Engineer: The surface this nanobody covers is mostly loops, rich in arginine, lysine, glycine and proline, on archaeal 50S ribosomal protein L30.

The target reads: MMIAIRVRGKVGLRKGIIDTFKMLRMERSHSAVLLPENPIYRGMIKKVKDYTVFGNINDETLKELLKKRLVRKDKAEVSDKLVDKVIKNLKEGKLLKDVEEIKPVIRLHPPRGGFRGKGIKKAFKQGGVLGFRESVDELVKKMM

The starting nanobody reads: EVQLVESGGGLVQAGGSLRLSCVASGITFGFDYAAWYRQPPGNERDWVATIEGGETDYADSVKGRFTVSRDNAKNTLYLQMNSLEPEDTATYYCWDGDYDIWGQGTLVTVSS

Predicted starting complex, target first:
Amino acid sequence: MMIAIRVRGKVGLRKGIIDTFKMLRMERSHSAVLLPENPIYRGMIKKVKDYTVFGNINDETLKELLKKRLVRKDKAEVSDKLVDKVIKNLKEGKLLKDVEEIKPVIRLHPPRGGFRGKGIKKAFKQGGVLGFRESVDELVKKMM
Amino acid sequence: EVQLVESGGGLVQAGGSLRLSCVASGITFGFDYAAWYRQPPGNERDWVATIEGGETDYADSVKGRFTVSRDNAKNTLYLQMNSLEPEDTATYYCWDGDYDIWGQGTLVTVSS
Repeated sequence: MMIAIRVRGKVGLRKGIIDTFKMLRMERSHSAVLLPENPIYRGMIKKVKDYTVFGNINDETLKELLKKRLVRKDKAEVSDKLVDKVIKNLKEGKLLKDVEEIKPVIRLHPPRGGFRGKGIKKAFKQGGVLGFRESVDELVKKMM
Repeated sequence: EVQLVESGGGLVQAGGSLRLSCVASGITFGFDYAAWYRQPPGNERDWVATIEGGETDYADSVKGRFTVSRDNAKNTLYLQMNSLEPEDTATYYCWDGDYDIWGQGTLVTVSS
């Protein structure tokens, strides 16, 4: 399962980046999206790679994230059954917006301990946080 | 060149209130994407509150007691802390997420 997390704010963004974030429903920092593996979403994430962290999330971290951060439209408590329904839909290639009961956004907070290394303006391979990494599980656990 | 300076820390009794300030210099408009963190003695730095574009979010332990806000004219981020508890004792840091910079911290001590 692919997850993308917006980590940079809107200061200095070009219109194309702003529009891509809008299409992804990532209009605010700390927005997270769960994406099917396909060329359209891969292309959108590539356009915003200098403002995001993305990579694989395992099933255990995904379930924990949804239990903590999923929000119902009616603001009632989120049951384990609803979380399991959402996970099933995501694994079938659907999006959060395809589940009627929930708000289609996941909001996170800045990570415990702050962003490590060379910060939010450098790529992961350069010692910063941006772009692709094989697993985002550790970062997600600090942000949820 | 860009600097954040916290102030307003000190000693306060439980149940009291305190307002922290964080002033940005070297930039015209700071804190569009910003947060407060705190580091209790002997512990790691922990997230307290976030503000972005007028939207705010808080750690569960401070909801209803703390308020983050900013004054764009003064280039200042605030943390209003009410109903303080001894567990709120920490060094408080501000962070600007657009510039990825930290202040030096201001110590808050809450006595019982």

Analyst: The structures are modelled, so every effect on binding is a prediction rather than a measurement. Numbering runs sequentially along each chain, not by an antibody scheme.

Engineer: The first step puts aspartate in place of Glu55, in the nanobody's CDR2. What happens?

Analyst: Predicted binding is about the same, so the start remains the baseline, our best design so far. The shorter acid stops packing against target Arg28 but keeps their salt bridge, which may be enough.

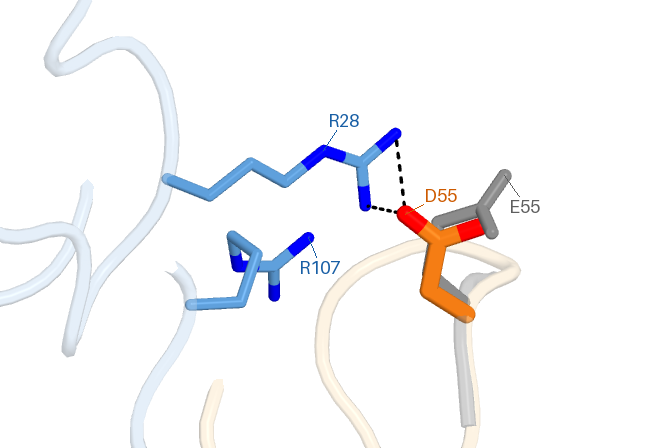
Aspartate (orange) in place of Glu55 (gray), with target Arg28 and Arg107 in blue. Dashes in these pictures mark polar contacts in a single prediction; the text counts only contacts that most of the models share.

Engineer: And tryptophan in place of both Ala35 in CDR1 and Asp98 in CDR3?

Analyst: That is predicted to bind far worse. Ala35 originally grazes target Pro110, while Asp98 rests on target Val11 and hydrogen-bonds through its backbone to Lys121. The variant has no reliable placement, so crowding is only a guess.

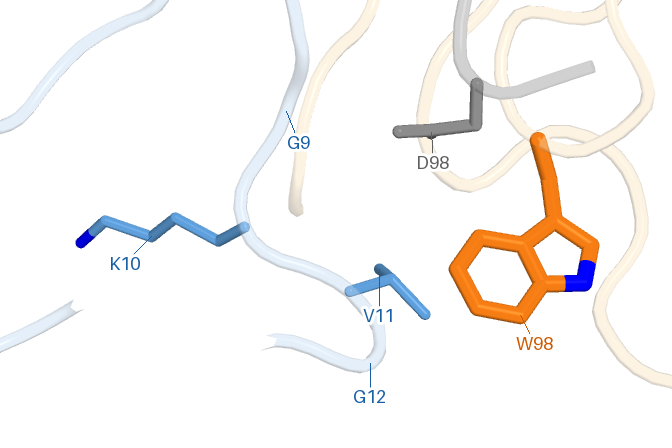
Tryptophan in place of Asp98, beside target Gly9 through Gly12.

Engineer: What about glutamine in place of Glu55, with leucine in place of Asp98?

Analyst: The pair is predicted to diminish binding greatly. Losing two acids beside a basic surface might matter, but the model cannot position this nanobody with confidence, and neither substitution is isolated.

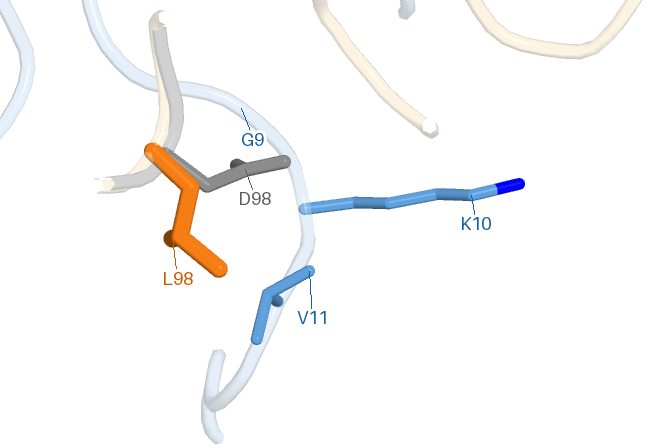
Leucine in place of Asp98, overlaid on the earlier pose near target Gly9, Lys10 and Val11.

Engineer: Glutamate in place of Asp32, in CDR1?

Analyst: It is predicted to bind better and becomes the baseline. Aspartate brushes target Lys10 and Val11, whereas glutamate holds no steady contact, so the benefit looks indirect. Binder Glu52 gains a salt bridge to target Arg107, and binder Trp95 meets target His30, though some other contacts lapse.

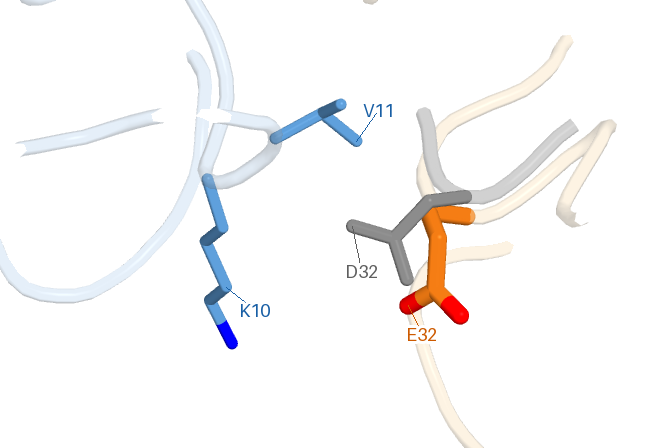
Glutamate in place of Asp32, near target Lys10 and Val11.

Engineer: How does arginine in place of Gly97, in CDR3, fare?

Analyst: The modelled interface deteriorates. Glycine scarcely reaches target Ile120; arginine lies against Ile120 and Arg8 and hydrogen-bonds to Ser29. However, binder Tyr37, Glu52 and Trp95 each lose some packing, suggesting that the long side chain unsettles its surroundings.

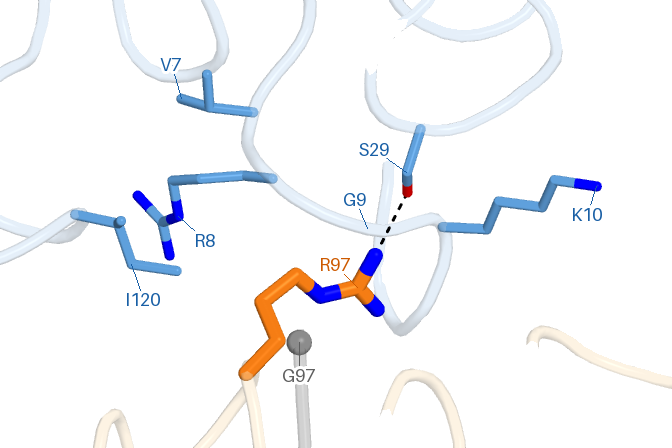
Arginine in place of Gly97, among target Arg8, Ser29 and Ile120.

Engineer: And glutamine in place of Asp57, in CDR2?

Analyst: This one is predicted to bind more weakly. A salt bridge with target Arg69 gives way to a hydrogen bond with the backbone of target Leu108, apparently a poor exchange.

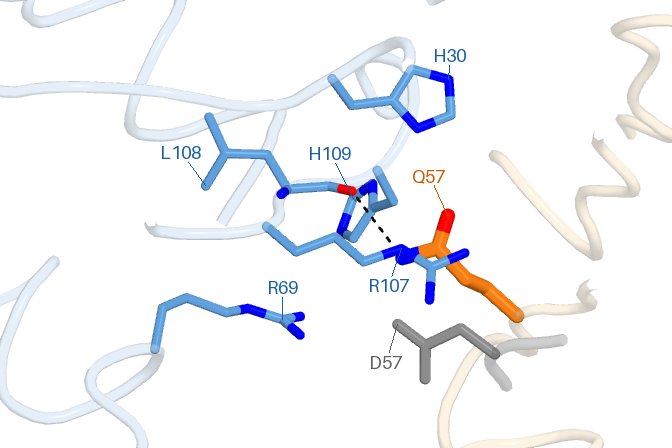
Glutamine in place of Asp57, with target Arg69 and Leu108.

Engineer: Suppose CDR1 has serine in place of Tyr33 and lysine in place of Ala35.

Analyst: That is far inferior by the score. Tyrosine packs against target Ser29 and His30 and hydrogen-bonds to the latter; serine offers just a hydrogen bond to Ser29. Lysine reaches target His30 and Pro110, bringing positive charge toward an already basic surface. Either substitution could be responsible.

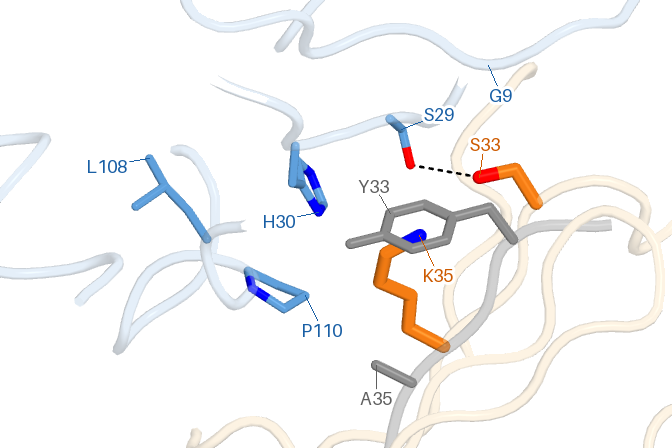
Serine in place of Tyr33 and lysine in place of Ala35, near target Ser29, His30 and Pro110.

Engineer: What of tryptophan in place of Thr50 in CDR2, with phenylalanine in place of Trp95 in CDR3?

Analyst: Together they are predicted to diminish binding. Position 50 stays against target Pro110. Trp95, however, spans target His30, Pro110 and Phe115, and the smaller phenylalanine merely skims Ile120.

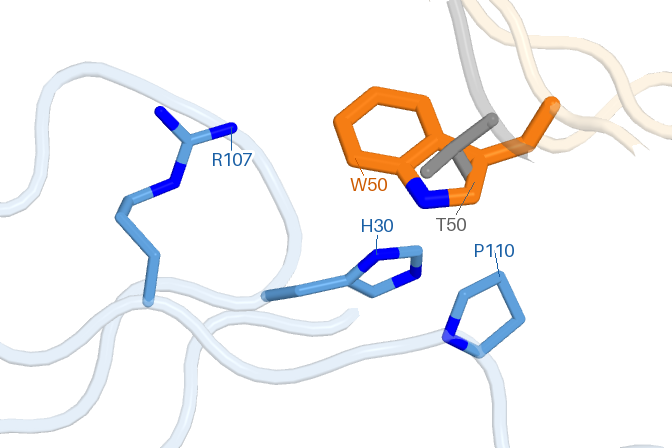
Tryptophan in place of Thr50, with target His30, Arg107 and Pro110.

Engineer: Aspartate in place of Glu52, in CDR2?

Analyst: It is predicted to bind worse. Glutamate hydrogen-bonds to the side chain and backbone of target Ser29 and pairs with Arg107. Aspartate turns to target Arg28 instead. With the charge unchanged, reach probably matters.

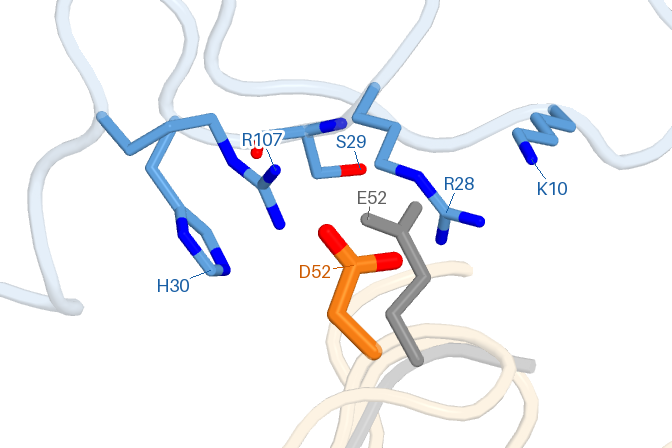
Aspartate in place of Glu52, near target Arg28, Ser29 and Arg107.

Engineer: What does tryptophan in place of Thr50 do alone?

Analyst: It is predicted to boost binding, and joins Glu32 in the baseline. The broad ring covers target His30 as well as Pro110, and binder Tyr33 gains contacts along target Val7 to Gly9. That apparently outweighs lost salt bridges from binder Glu52 and Asp57. It also implicates Phe95 in the earlier pair's setback.

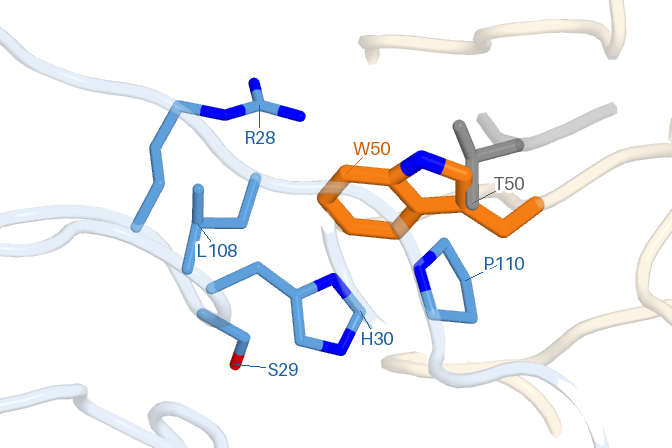
Tryptophan in place of Thr50, beside target Ser29, His30 and Pro110.

Engineer: Now glutamine in place of Glu55, with glutamate in place of Asp98?

Analyst: The modelled interface improves, and both enter the baseline. Gln55 gives up salt bridges to target Arg28 and Arg107, but still lies against Arg28 and hydrogen-bonds to it. The longer Glu98 keeps aspartate's contacts, adding packing against target Gly9 and a hydrogen bond to the Lys10 backbone. The credit cannot be divided between them.

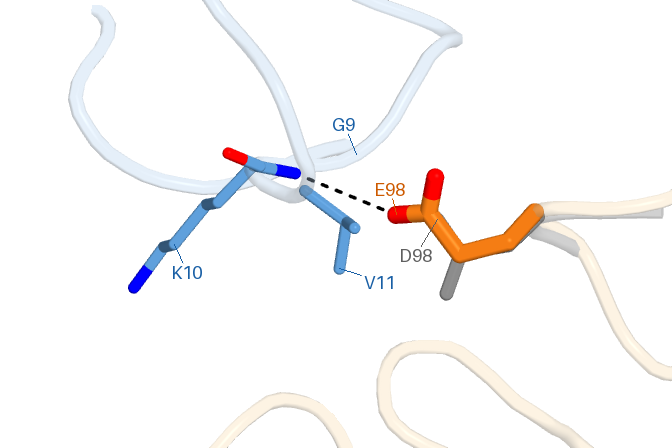
Glutamate in place of Asp98, alongside target Gly9, Lys10 and Val11.

Engineer: How about glycine in place of Asp57, plus asparagine in place of Tyr99 in CDR3?

Analyst: This step is predicted to bind much more weakly. Position 57 loses its faint touch on target His109, while Asn99 hydrogen-bonds to target Lys121, which tyrosine only grazes. Binder Tyr33 loses its hold on target Val7 and Arg8, but the contacts do not clearly explain so large a drop.

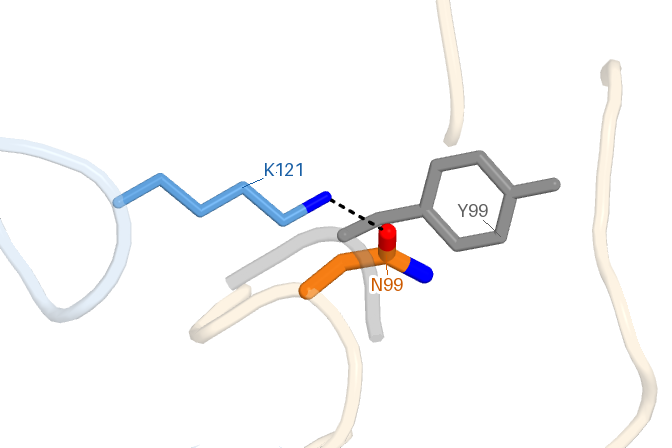
Asparagine in place of Tyr99, with target Lys121.

Engineer: Asparagine in place of Tyr33?

Analyst: Predicted binding is essentially unchanged, and tyrosine stays. Asparagine gives up target Val7 to Gly9 but retains the Ser29 packing and His30 hydrogen bond. Binder Trp50 picks up target Arg107 and Leu108, perhaps compensating.

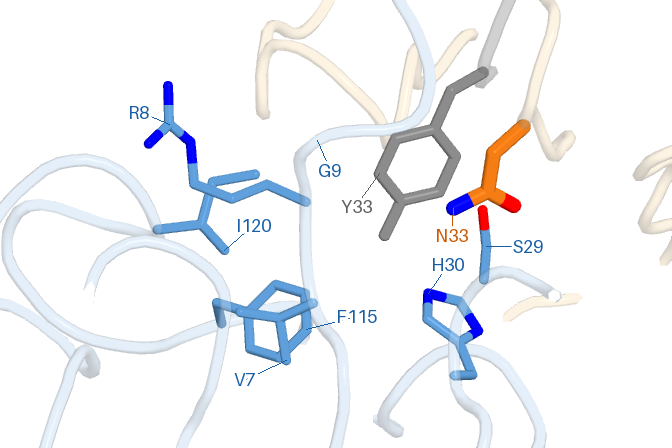
Asparagine in place of Tyr33, near target Val7, Ser29 and His30.

Engineer: And glutamate in place of Asp57, with asparagine in place of Asp100 in CDR3?

Analyst: The modelled interface deteriorates sharply. Glu57 gains a salt bridge to target Arg107. Asp100 packs against target Ile120 and hydrogen-bonds to its backbone, whereas asparagine moves to the backbone of target Phe115 and Gly117. An amide can donate hydrogen bonds, which might drive that shift, though neither substitution is tested alone.

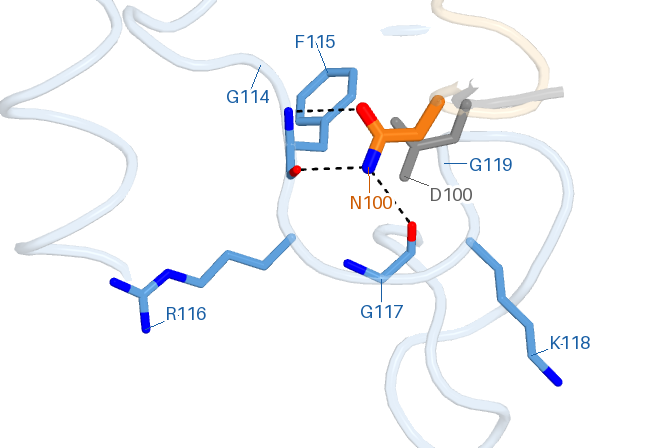
Asparagine in place of Asp100, near target Phe115 and Gly117, with the old binder overlaid on the new pose.

Engineer: What about aspartate in place of Glu52, with glutamate in place of Gln55?

Analyst: By the score, that is far inferior. Both acids pair with target Arg107, and Glu55 also with Arg28, but position 52 loses its hydrogen bonds to target Ser29. As with Asp52 alone, new salt bridges seem not to make up for them.

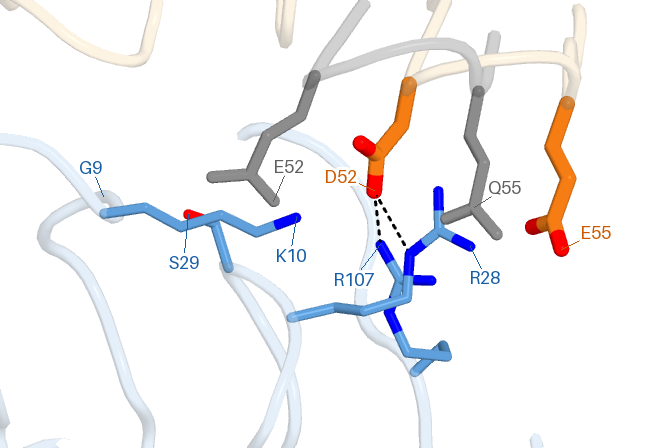
Aspartate in place of Glu52 and glutamate in place of Gln55, with target Arg28, Ser29 and Arg107.

Engineer: Phenylalanine in place of Tyr33?

Analyst: It is predicted to bind far worse. Without the hydroxyl, the ring still meets target Ser29 and His30, but loses the hydrogen bonds to His30 and the Val7 backbone. Binder Trp50 also comes away from target Ser29 and His30.

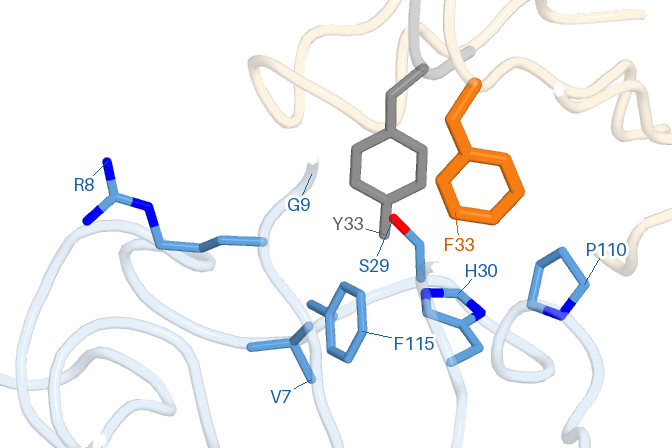
Phenylalanine in place of Tyr33, among target Val7, Ser29 and His30.

Engineer: And leucine in place of Tyr33?

Analyst: Predicted binding stays about level, so the baseline stands. Leucine keeps only the packing against target Ser29. It lacks those hydrogen bonds too, so their loss alone cannot explain phenylalanine. Perhaps a large ring needs polar anchoring here, while smaller side chains let their neighbours adjust.

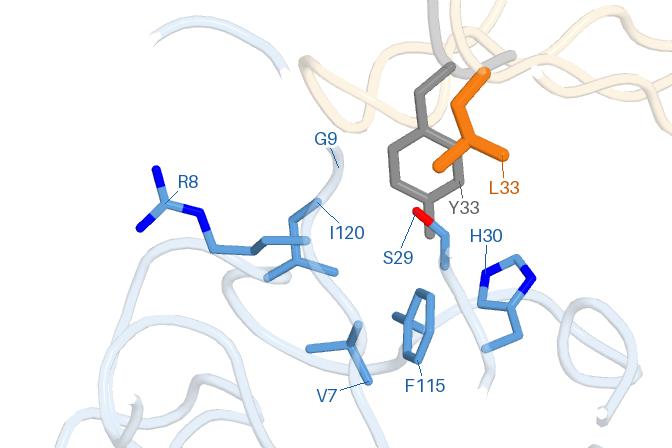
Leucine in place of Tyr33, near target Val7, Ser29 and His30.

Engineer: Which design is best overall?

Analyst: The one carrying Glu32, Trp50, Gln55 and Glu98. Its interface is confidently modelled, and it is predicted to bind far more tightly than the start.

Its sequence is: EVQLVESGGGLVQAGGSLRLSCVASGITFGFEYAAWYRQPPGNERDWVAWIEGGQTDYADSVKGRFTVSRDNAKNTLYLQMNSLEPEDTATYYCWDGEYDIWGQGTLVTVSS

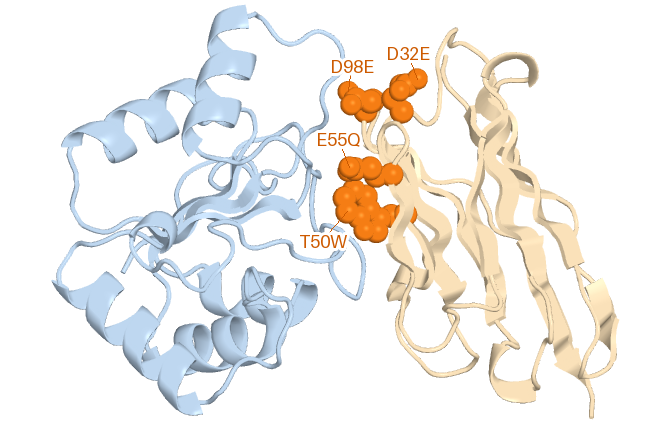
The whole final complex, with the target pale blue, the binder pale orange and side chains that differ from the start as orange spheres.

Engineer: So what does this target want from a binder?

Analyst: The predictions favor large aromatics against its loops: binder Trp50 across target Arg28 to His30 and Pro110, and binder Trp95 on target Phe115 and Ile120. The nanobody's framework Tyr37, Trp47 and Trp102 line the target's His109 to Gly114 stretch, while binder Glu44 pairs with target Arg112 and Arg116.

Around these, they favor polar side chains of suitable length: binder Glu52 reaching target Ser29, Asp100 at the target's Ile120 backbone, and Gln55 together with Glu98. Glutamate is also preferred at binder position 32, and position 33 accepts tyrosine, asparagine or leucine.

In the binder, they argue against phenylalanine at 33 or 95, aspartate at 52, glutamine at 57 and arginine at 97. Enlarging Ala35 or replacing Tyr99 or Asp100 looks risky too, though that evidence comes only from paired substitutions. Basic as this surface is, an extra salt bridge is no assurance of better predicted binding.